Scientist: The target is TrmO, a tRNA methyltransferase from a Candidatus Lokiarchaeota archaeon, and the binder is a 64-residue miniprotein.

Target sequence: MLHISNTDSHFSNSIVFDEIGYVKNNFKSPTDALELRKYESLLIIYPEFEEGLQKIEENEYLQILFNFHKESNSQLKDSTYNGKLRGIFSSRCCKRPNKIGLTTVKLLARDGRVLRVKGLDALDGSPVLDIKPLCGILDGKFDF

Starting binder: MYRWELQDGDGKVLSSVEAESKDITAEVIDQLFDNMWEKYGEGSEAAKLMQGLSIKLVKSEAKR

Where is the site?

Colleague: It spans the target's strand residues Tyr22, Lys24, Tyr39, Glu40 and Leu42, the loop from Asn25 to Lys28, and Arg113. All structures and binding effects here are computed estimates that only experiments could confirm. Each step mutates the binder and is compared with the baseline, the best design so far.

Scientist: In the first helix, Asp30 forms a salt bridge with target Lys24, and Phe33 rests on target Lys24, Asn25 and Leu42. Do Asp30→Glu and Phe33→Tyr compromise recognition?

Colleague: No, predicted recognition is about the same, so the baseline stays. The pose shifts: Glu30 keeps the bridge and hydrogen-bonds to target Tyr22, while Tyr33 retains only Leu42. Gains and losses may cancel.

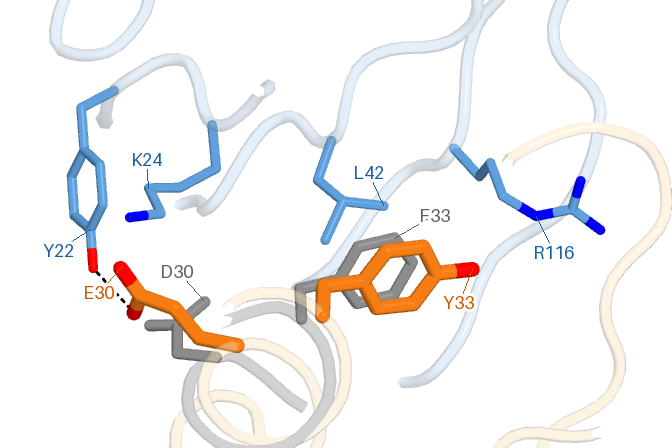
Asp30→Glu and Phe33→Tyr near target Tyr22, Lys24 and Leu42, with old side chains gray, new ones orange and target residues blue. Dashes in these pictures mark polar contacts in a single prediction; the text goes by what most predictions agree on, which may be fewer bonds.

Scientist: Ala26 lies against target Tyr22, and Ser44, in the second helix, hydrogen-bonds to target Glu35. Might a variant with Ala26→Val and Ser44→Asn bind more poorly?

Colleague: Yes, far poorer binding is expected, and no reliable complex emerges. Either larger side chain could crowd the interface.

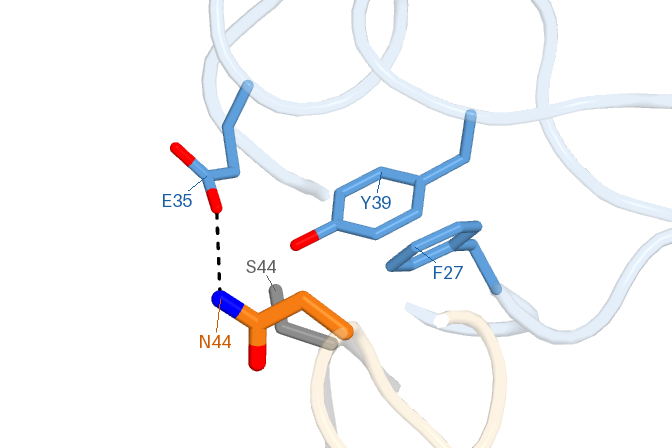
Ser44→Asn with target Phe27, Glu35 and Tyr39.

Scientist: Among the binder's loop residues, Ile24 makes a backbone hydrogen bond to target Arg113, and Leu53 grazes target Glu40, Leu42 and Arg116. How would Ile24→Glu with Leu53→Gln fare?

Colleague: Likely far worse than the baseline. Glu24 loses the hydrogen bond, and Gln53 remains only loosely in contact. Both positions may prefer nonpolar side chains.

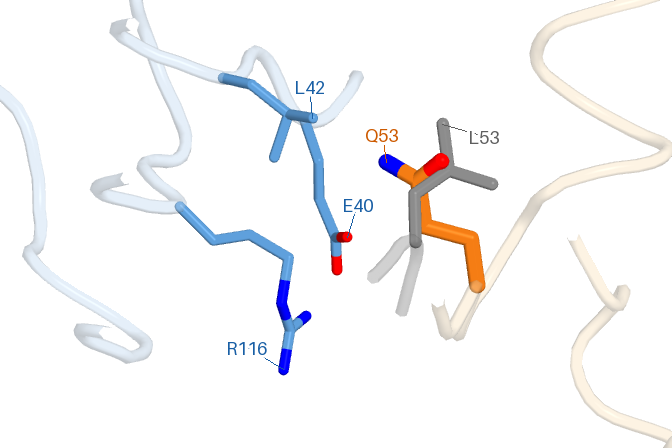
Leu53→Gln with target Glu40, Leu42 and Arg116.

Scientist: Assume Val17→Ala, at a strand position with no lasting target contact, and Ala26→Asp, against target Tyr22. Is binding predicted to drop?

Colleague: No, it's predicted to rise, and both mutations enter the baseline. Asp26 adds a hydrogen bond to Tyr22, while Ala17 stays clear of the target. That bond may help, but the mutations aren't separated.

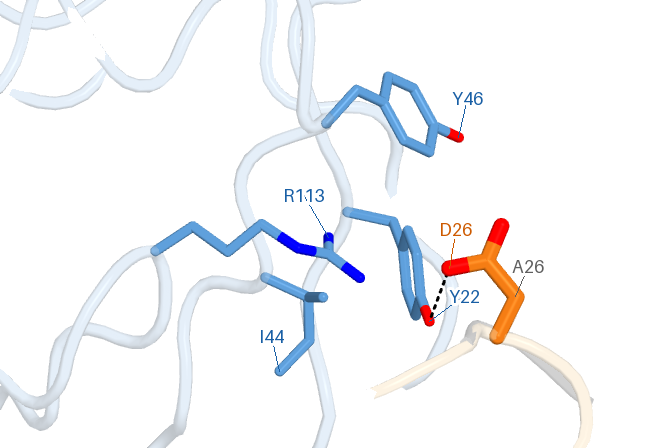
Ala26→Asp with target Tyr22, Ile44, Tyr46 and Arg113.

Scientist: Phe33 and the strand residue Ile55 both lean on target Leu42, and Phe33 also on target Lys24. Do Phe33→Arg and Ile55→Val make a weaker binder?

Colleague: Yes, much weaker by prediction, with no dependable pose. Placing a positive charge beside Lys24 while trimming the nonpolar cover on Leu42 plausibly spoils this patch.

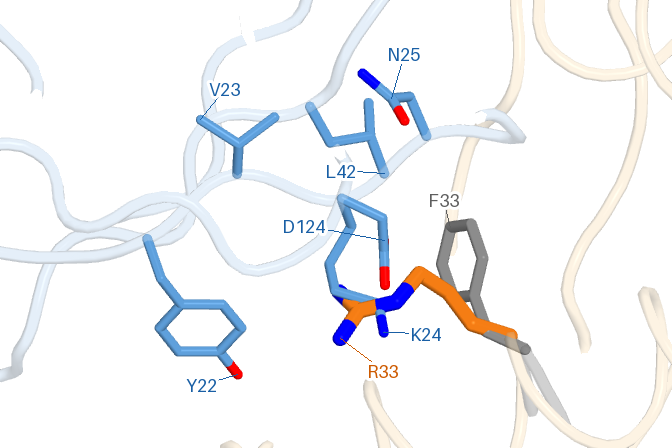
Phe33→Arg with target Lys24, Asn25 and Leu42.

Scientist: Ile29, in the first helix, contacts target Lys24 and Ile44, and Leu53 skims target Glu40, Leu42 and Arg116. Do Ile29→Val and Leu53→Met compromise recognition?

Colleague: No, predicted recognition improves, and both are kept. Val29 holds only Lys24, but Met53 settles against target Glu40, Ser41 and Leu42, with a backbone hydrogen bond to Arg116. Binder Asp23 also gains a salt bridge to target Arg113. Flexible methionine may fit this surface better than branched leucine.

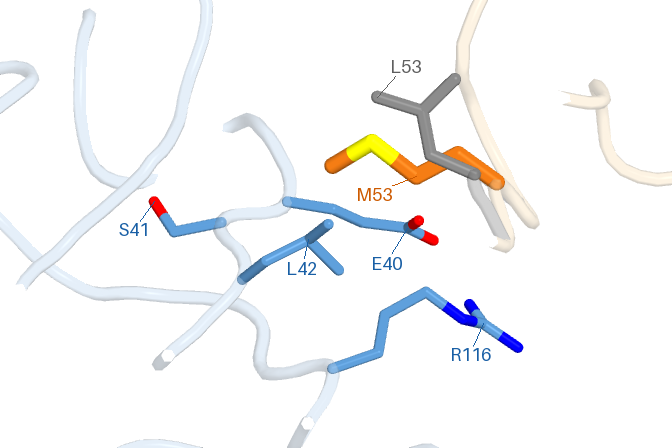
Leu53→Met with target Glu40, Ser41, Leu42 and Arg116.

Scientist: Gly43, just before the second helix, bonds backbone to backbone with target Asn26. Ala47 nestles against target Asn26, Phe27 and Tyr39. Might Gly43→Gln with Ala47→Val bind more poorly?

Colleague: Yes, poorer binding is expected. Both new residues hydrogen-bond to Asn26, but Val47 leaves Phe27 and Tyr39, and binder Ser44 loses target Glu35. Extra bulk probably unseats the helix.

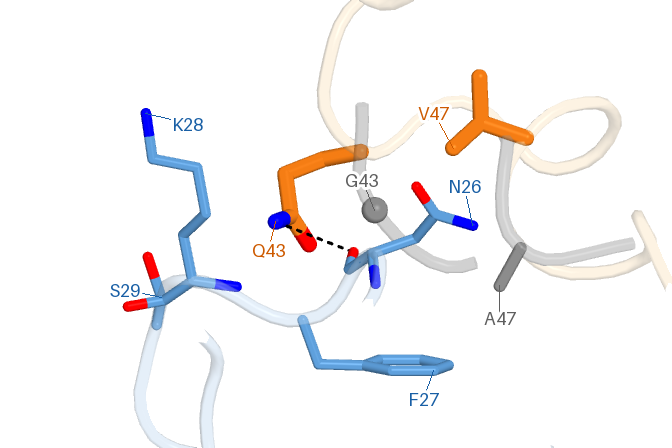
Gly43→Gln and Ala47→Val with target Asn26, Phe27 and Lys28.

Scientist: Asp30 pairs with target Lys24, while Met50, in the second helix, brushes target Asn26 and Glu40. How would Asp30→Asn with Met50→Tyr fare?

Colleague: Likely worse than the baseline. Neutral Asn30 gives up the salt bridge, and Tyr50 finds no stable contact. Since glutamate was tolerated at 30, the charge may be what matters, though Tyr50 could share the blame.

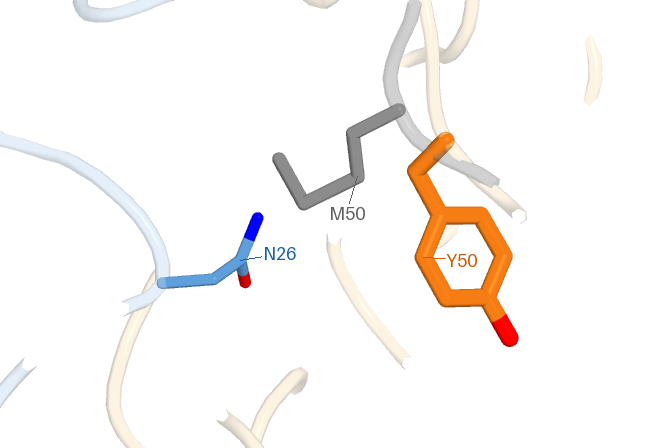
Met50→Tyr with target Asn26.

Scientist: Ser44 touches target Glu35 and Tyr39, and Ala47 sits on target Asn26, Phe27 and Tyr39. Assume Ser44→Thr and Ala47→Asn. Is binding predicted to drop?

Colleague: Yes, it's predicted to drop sharply. Thr44 disengages, Asn47 loses Asn26, and binder Glu42's salt bridge to target Lys28 disappears. This face of the helix seems short of room.

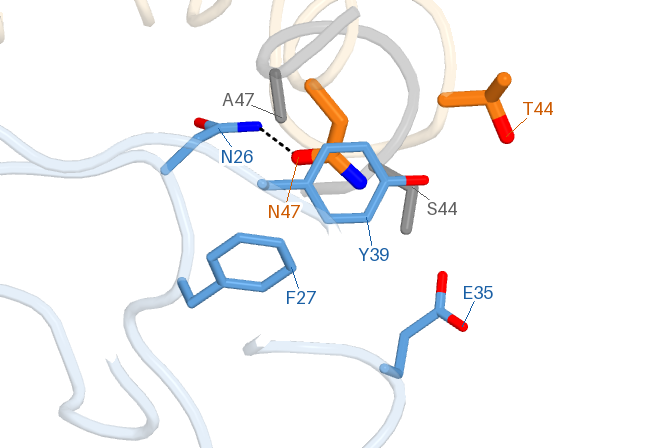
Ser44→Thr and Ala47→Asn with target Asn26, Phe27, Glu35 and Tyr39.

Scientist: Lys48, in the second helix, lies on target Tyr39, and the loop residue Gln51 just reaches target Glu40. Do Lys48→Leu and Gln51→Asn weaken the binder?

Colleague: Yes, it's predicted to be weaker. Leu48 keeps Tyr39 and Asn51 moves against Glu40, but binder Phe33, Ala47 and Met53 each lose a contact. The local contacts don't explain the decline.

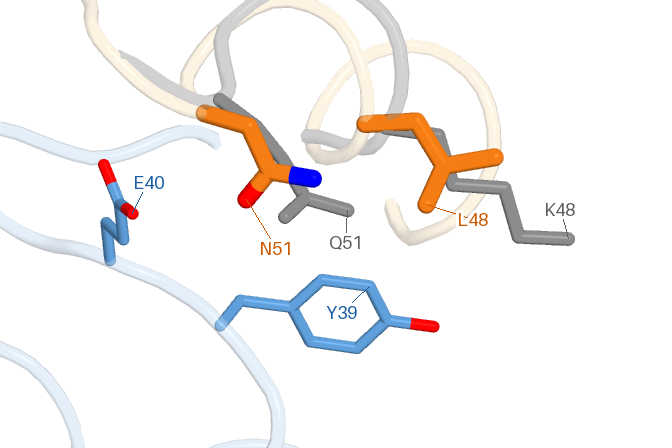
Lys48→Leu and Gln51→Asn with target Tyr39 and Glu40.

Scientist: Ala47 meets target Asn26, Phe27 and Tyr39, and the loop backbone at Gly52 hydrogen-bonds to target Glu40. Do Ala47→Thr and Gly52→Asp compromise recognition?

Colleague: Yes, severely in the prediction. Thr47 hydrogen-bonds to Asn26 and Asp52 forms a salt bridge with target Arg116, but Asp52 also sits near the like-charged Glu40, and binder Gly43 loses its backbone bond. Repulsion and crowding may outweigh the new bonds.

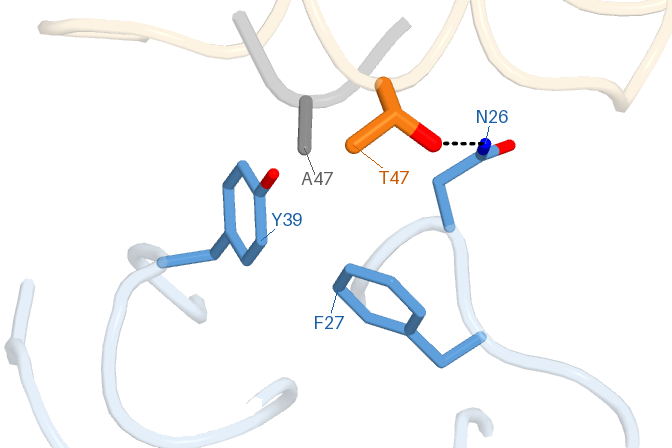
Ala47→Thr with target Asn26, Phe27 and Tyr39.

Scientist: Val29 rests on target Lys24, and Ala47 on target Asn26, Phe27 and Tyr39. Might Val29→Thr with Ala47→Pro bind more poorly?

Colleague: Yes, far poorer binding is expected, with no trustworthy pose. Proline could distort the second helix, and threonine makes a nonpolar contact more polar.

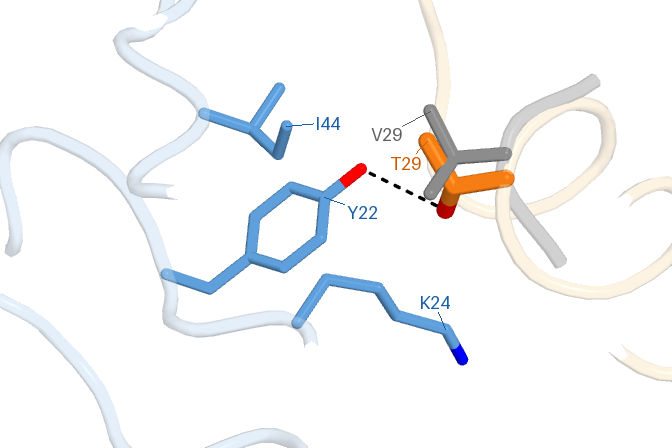
Val29→Thr with target Tyr22, Lys24 and Ile44.

Scientist: The loop residue Glu42 forms a salt bridge with target Lys28, and Lys48 lies on target Tyr39. How would Glu42→Asn with Lys48→Gln fare?

Colleague: Likely on par with the baseline, which stays. Asn42 still touches Lys28 without the bridge, and Gln48 hardly reaches Tyr39. Neither original interaction appears essential.

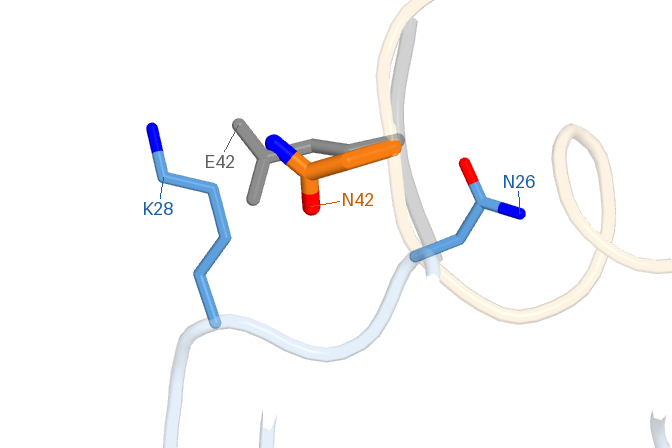
Glu42→Asn with target Asn26 and Lys28.

Scientist: Ile24 bonds through its backbone to target Arg113, and Met36, in the first helix, grazes target Asn26. Assume Ile24→Val and Met36→Phe. Is binding predicted to drop?

Colleague: No, it's predicted to rise, and both join the baseline. Val24 keeps the bond and adds contact with target Val114. Phe36 remains marginal, but binder Met50 now rests on Asn26. Closer packing may explain the gain, though neither mutation can be credited alone.

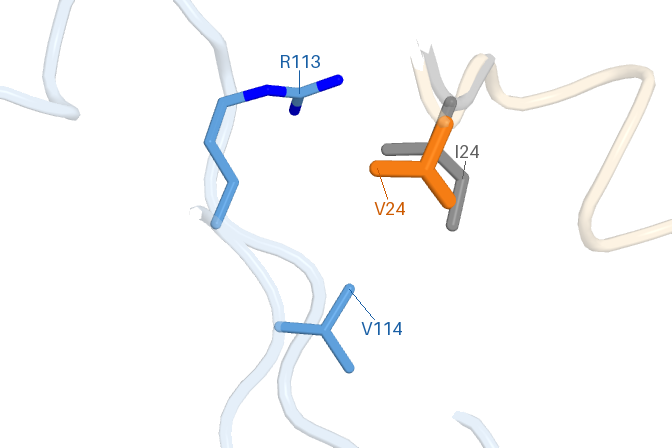
Ile24→Val with target Arg113 and Val114.

Scientist: Val29 contacts target Lys24, while Ser44 sits against target Phe27 and Tyr39 and bonds to Glu35. Do Val29→Glu and Ser44→Asn make a weaker binder?

Colleague: Yes, far weaker by prediction, without a credible pose. Both variants carrying Asn44 end this way, which makes it suspect, but a charge at 29 may also fit badly.

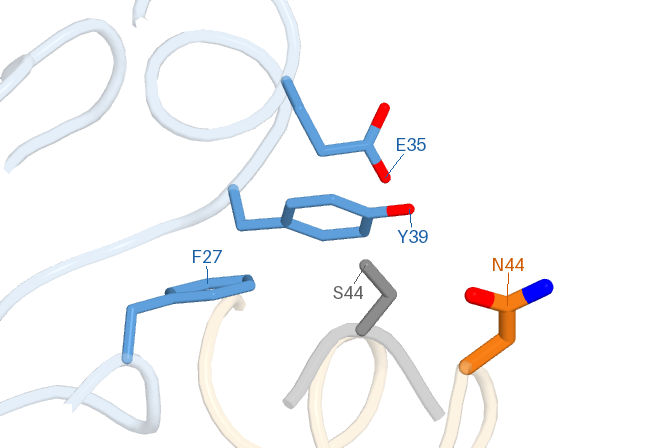
Ser44→Asn beside target Phe27, Glu35 and Tyr39.

Scientist: Asp26 hydrogen-bonds to target Tyr22, and Ser44 to target Glu35. Do Asp26→Ala and Ser44→Pro compromise recognition?

Colleague: No, predicted recognition is essentially unaffected, and the baseline stays. Both bonds vanish, but Pro44 still lies against target Phe27 and Tyr39. Compact proline often suits the start of a helix, so shape may count for more than the bond here. It could also be masking a loss at 26.

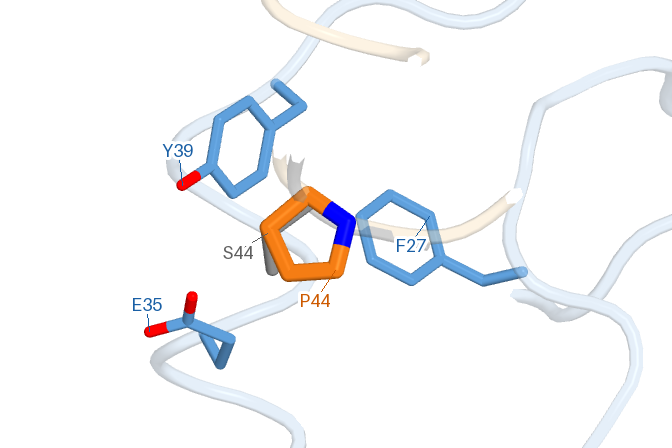
Ser44→Pro with target Phe27, Glu35 and Tyr39.

Scientist: Which design comes out best?

Colleague: The one carrying Val17→Ala, Ile24→Val, Ala26→Asp, Ile29→Val, Met36→Phe and Leu53→Met. It is predicted to bind far better than the start, with a confidently modelled interface.

Final binder: MYRWELQDGDGKVLSSAEAESKDVTDEVVDQLFDNFWEKYGEGSEAAKLMQGMSIKLVKSEAKR

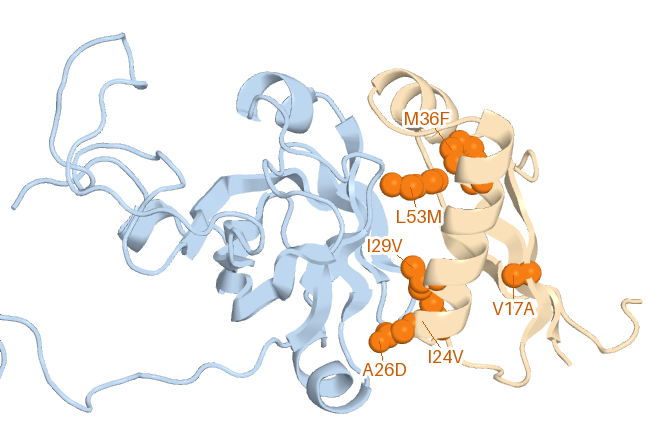
The final complex, with the target pale blue, the binder pale orange and side chains that differ from the start as orange spheres.

Scientist: What does this target want from a binder?

Colleague: The mutations come in pairs, so single-position preferences are inferences. The predictions favor nonpolar cover over target Leu42, from an aromatic ring at binder position 33, Met53 and Ile55. They favor valine at 24 beside target Val114, and valine at 29 with an acidic residue at 30 against target Lys24. Trp37, never varied, also holds target Asn26 and Lys28.

Facing target Asn26, Phe27 and Tyr39, they favor compact binder residues: Gly43, serine or proline at 44, and Ala47. The side-chain hydrogen bonds at 26 and 44 and the salt bridge at 42 look negotiable. The predictions argue against anything larger than alanine at 47, asparagine or threonine at 44, polar replacements at 24, 29 and 53, arginine at 33, and an acid at 52 beside target Glu40.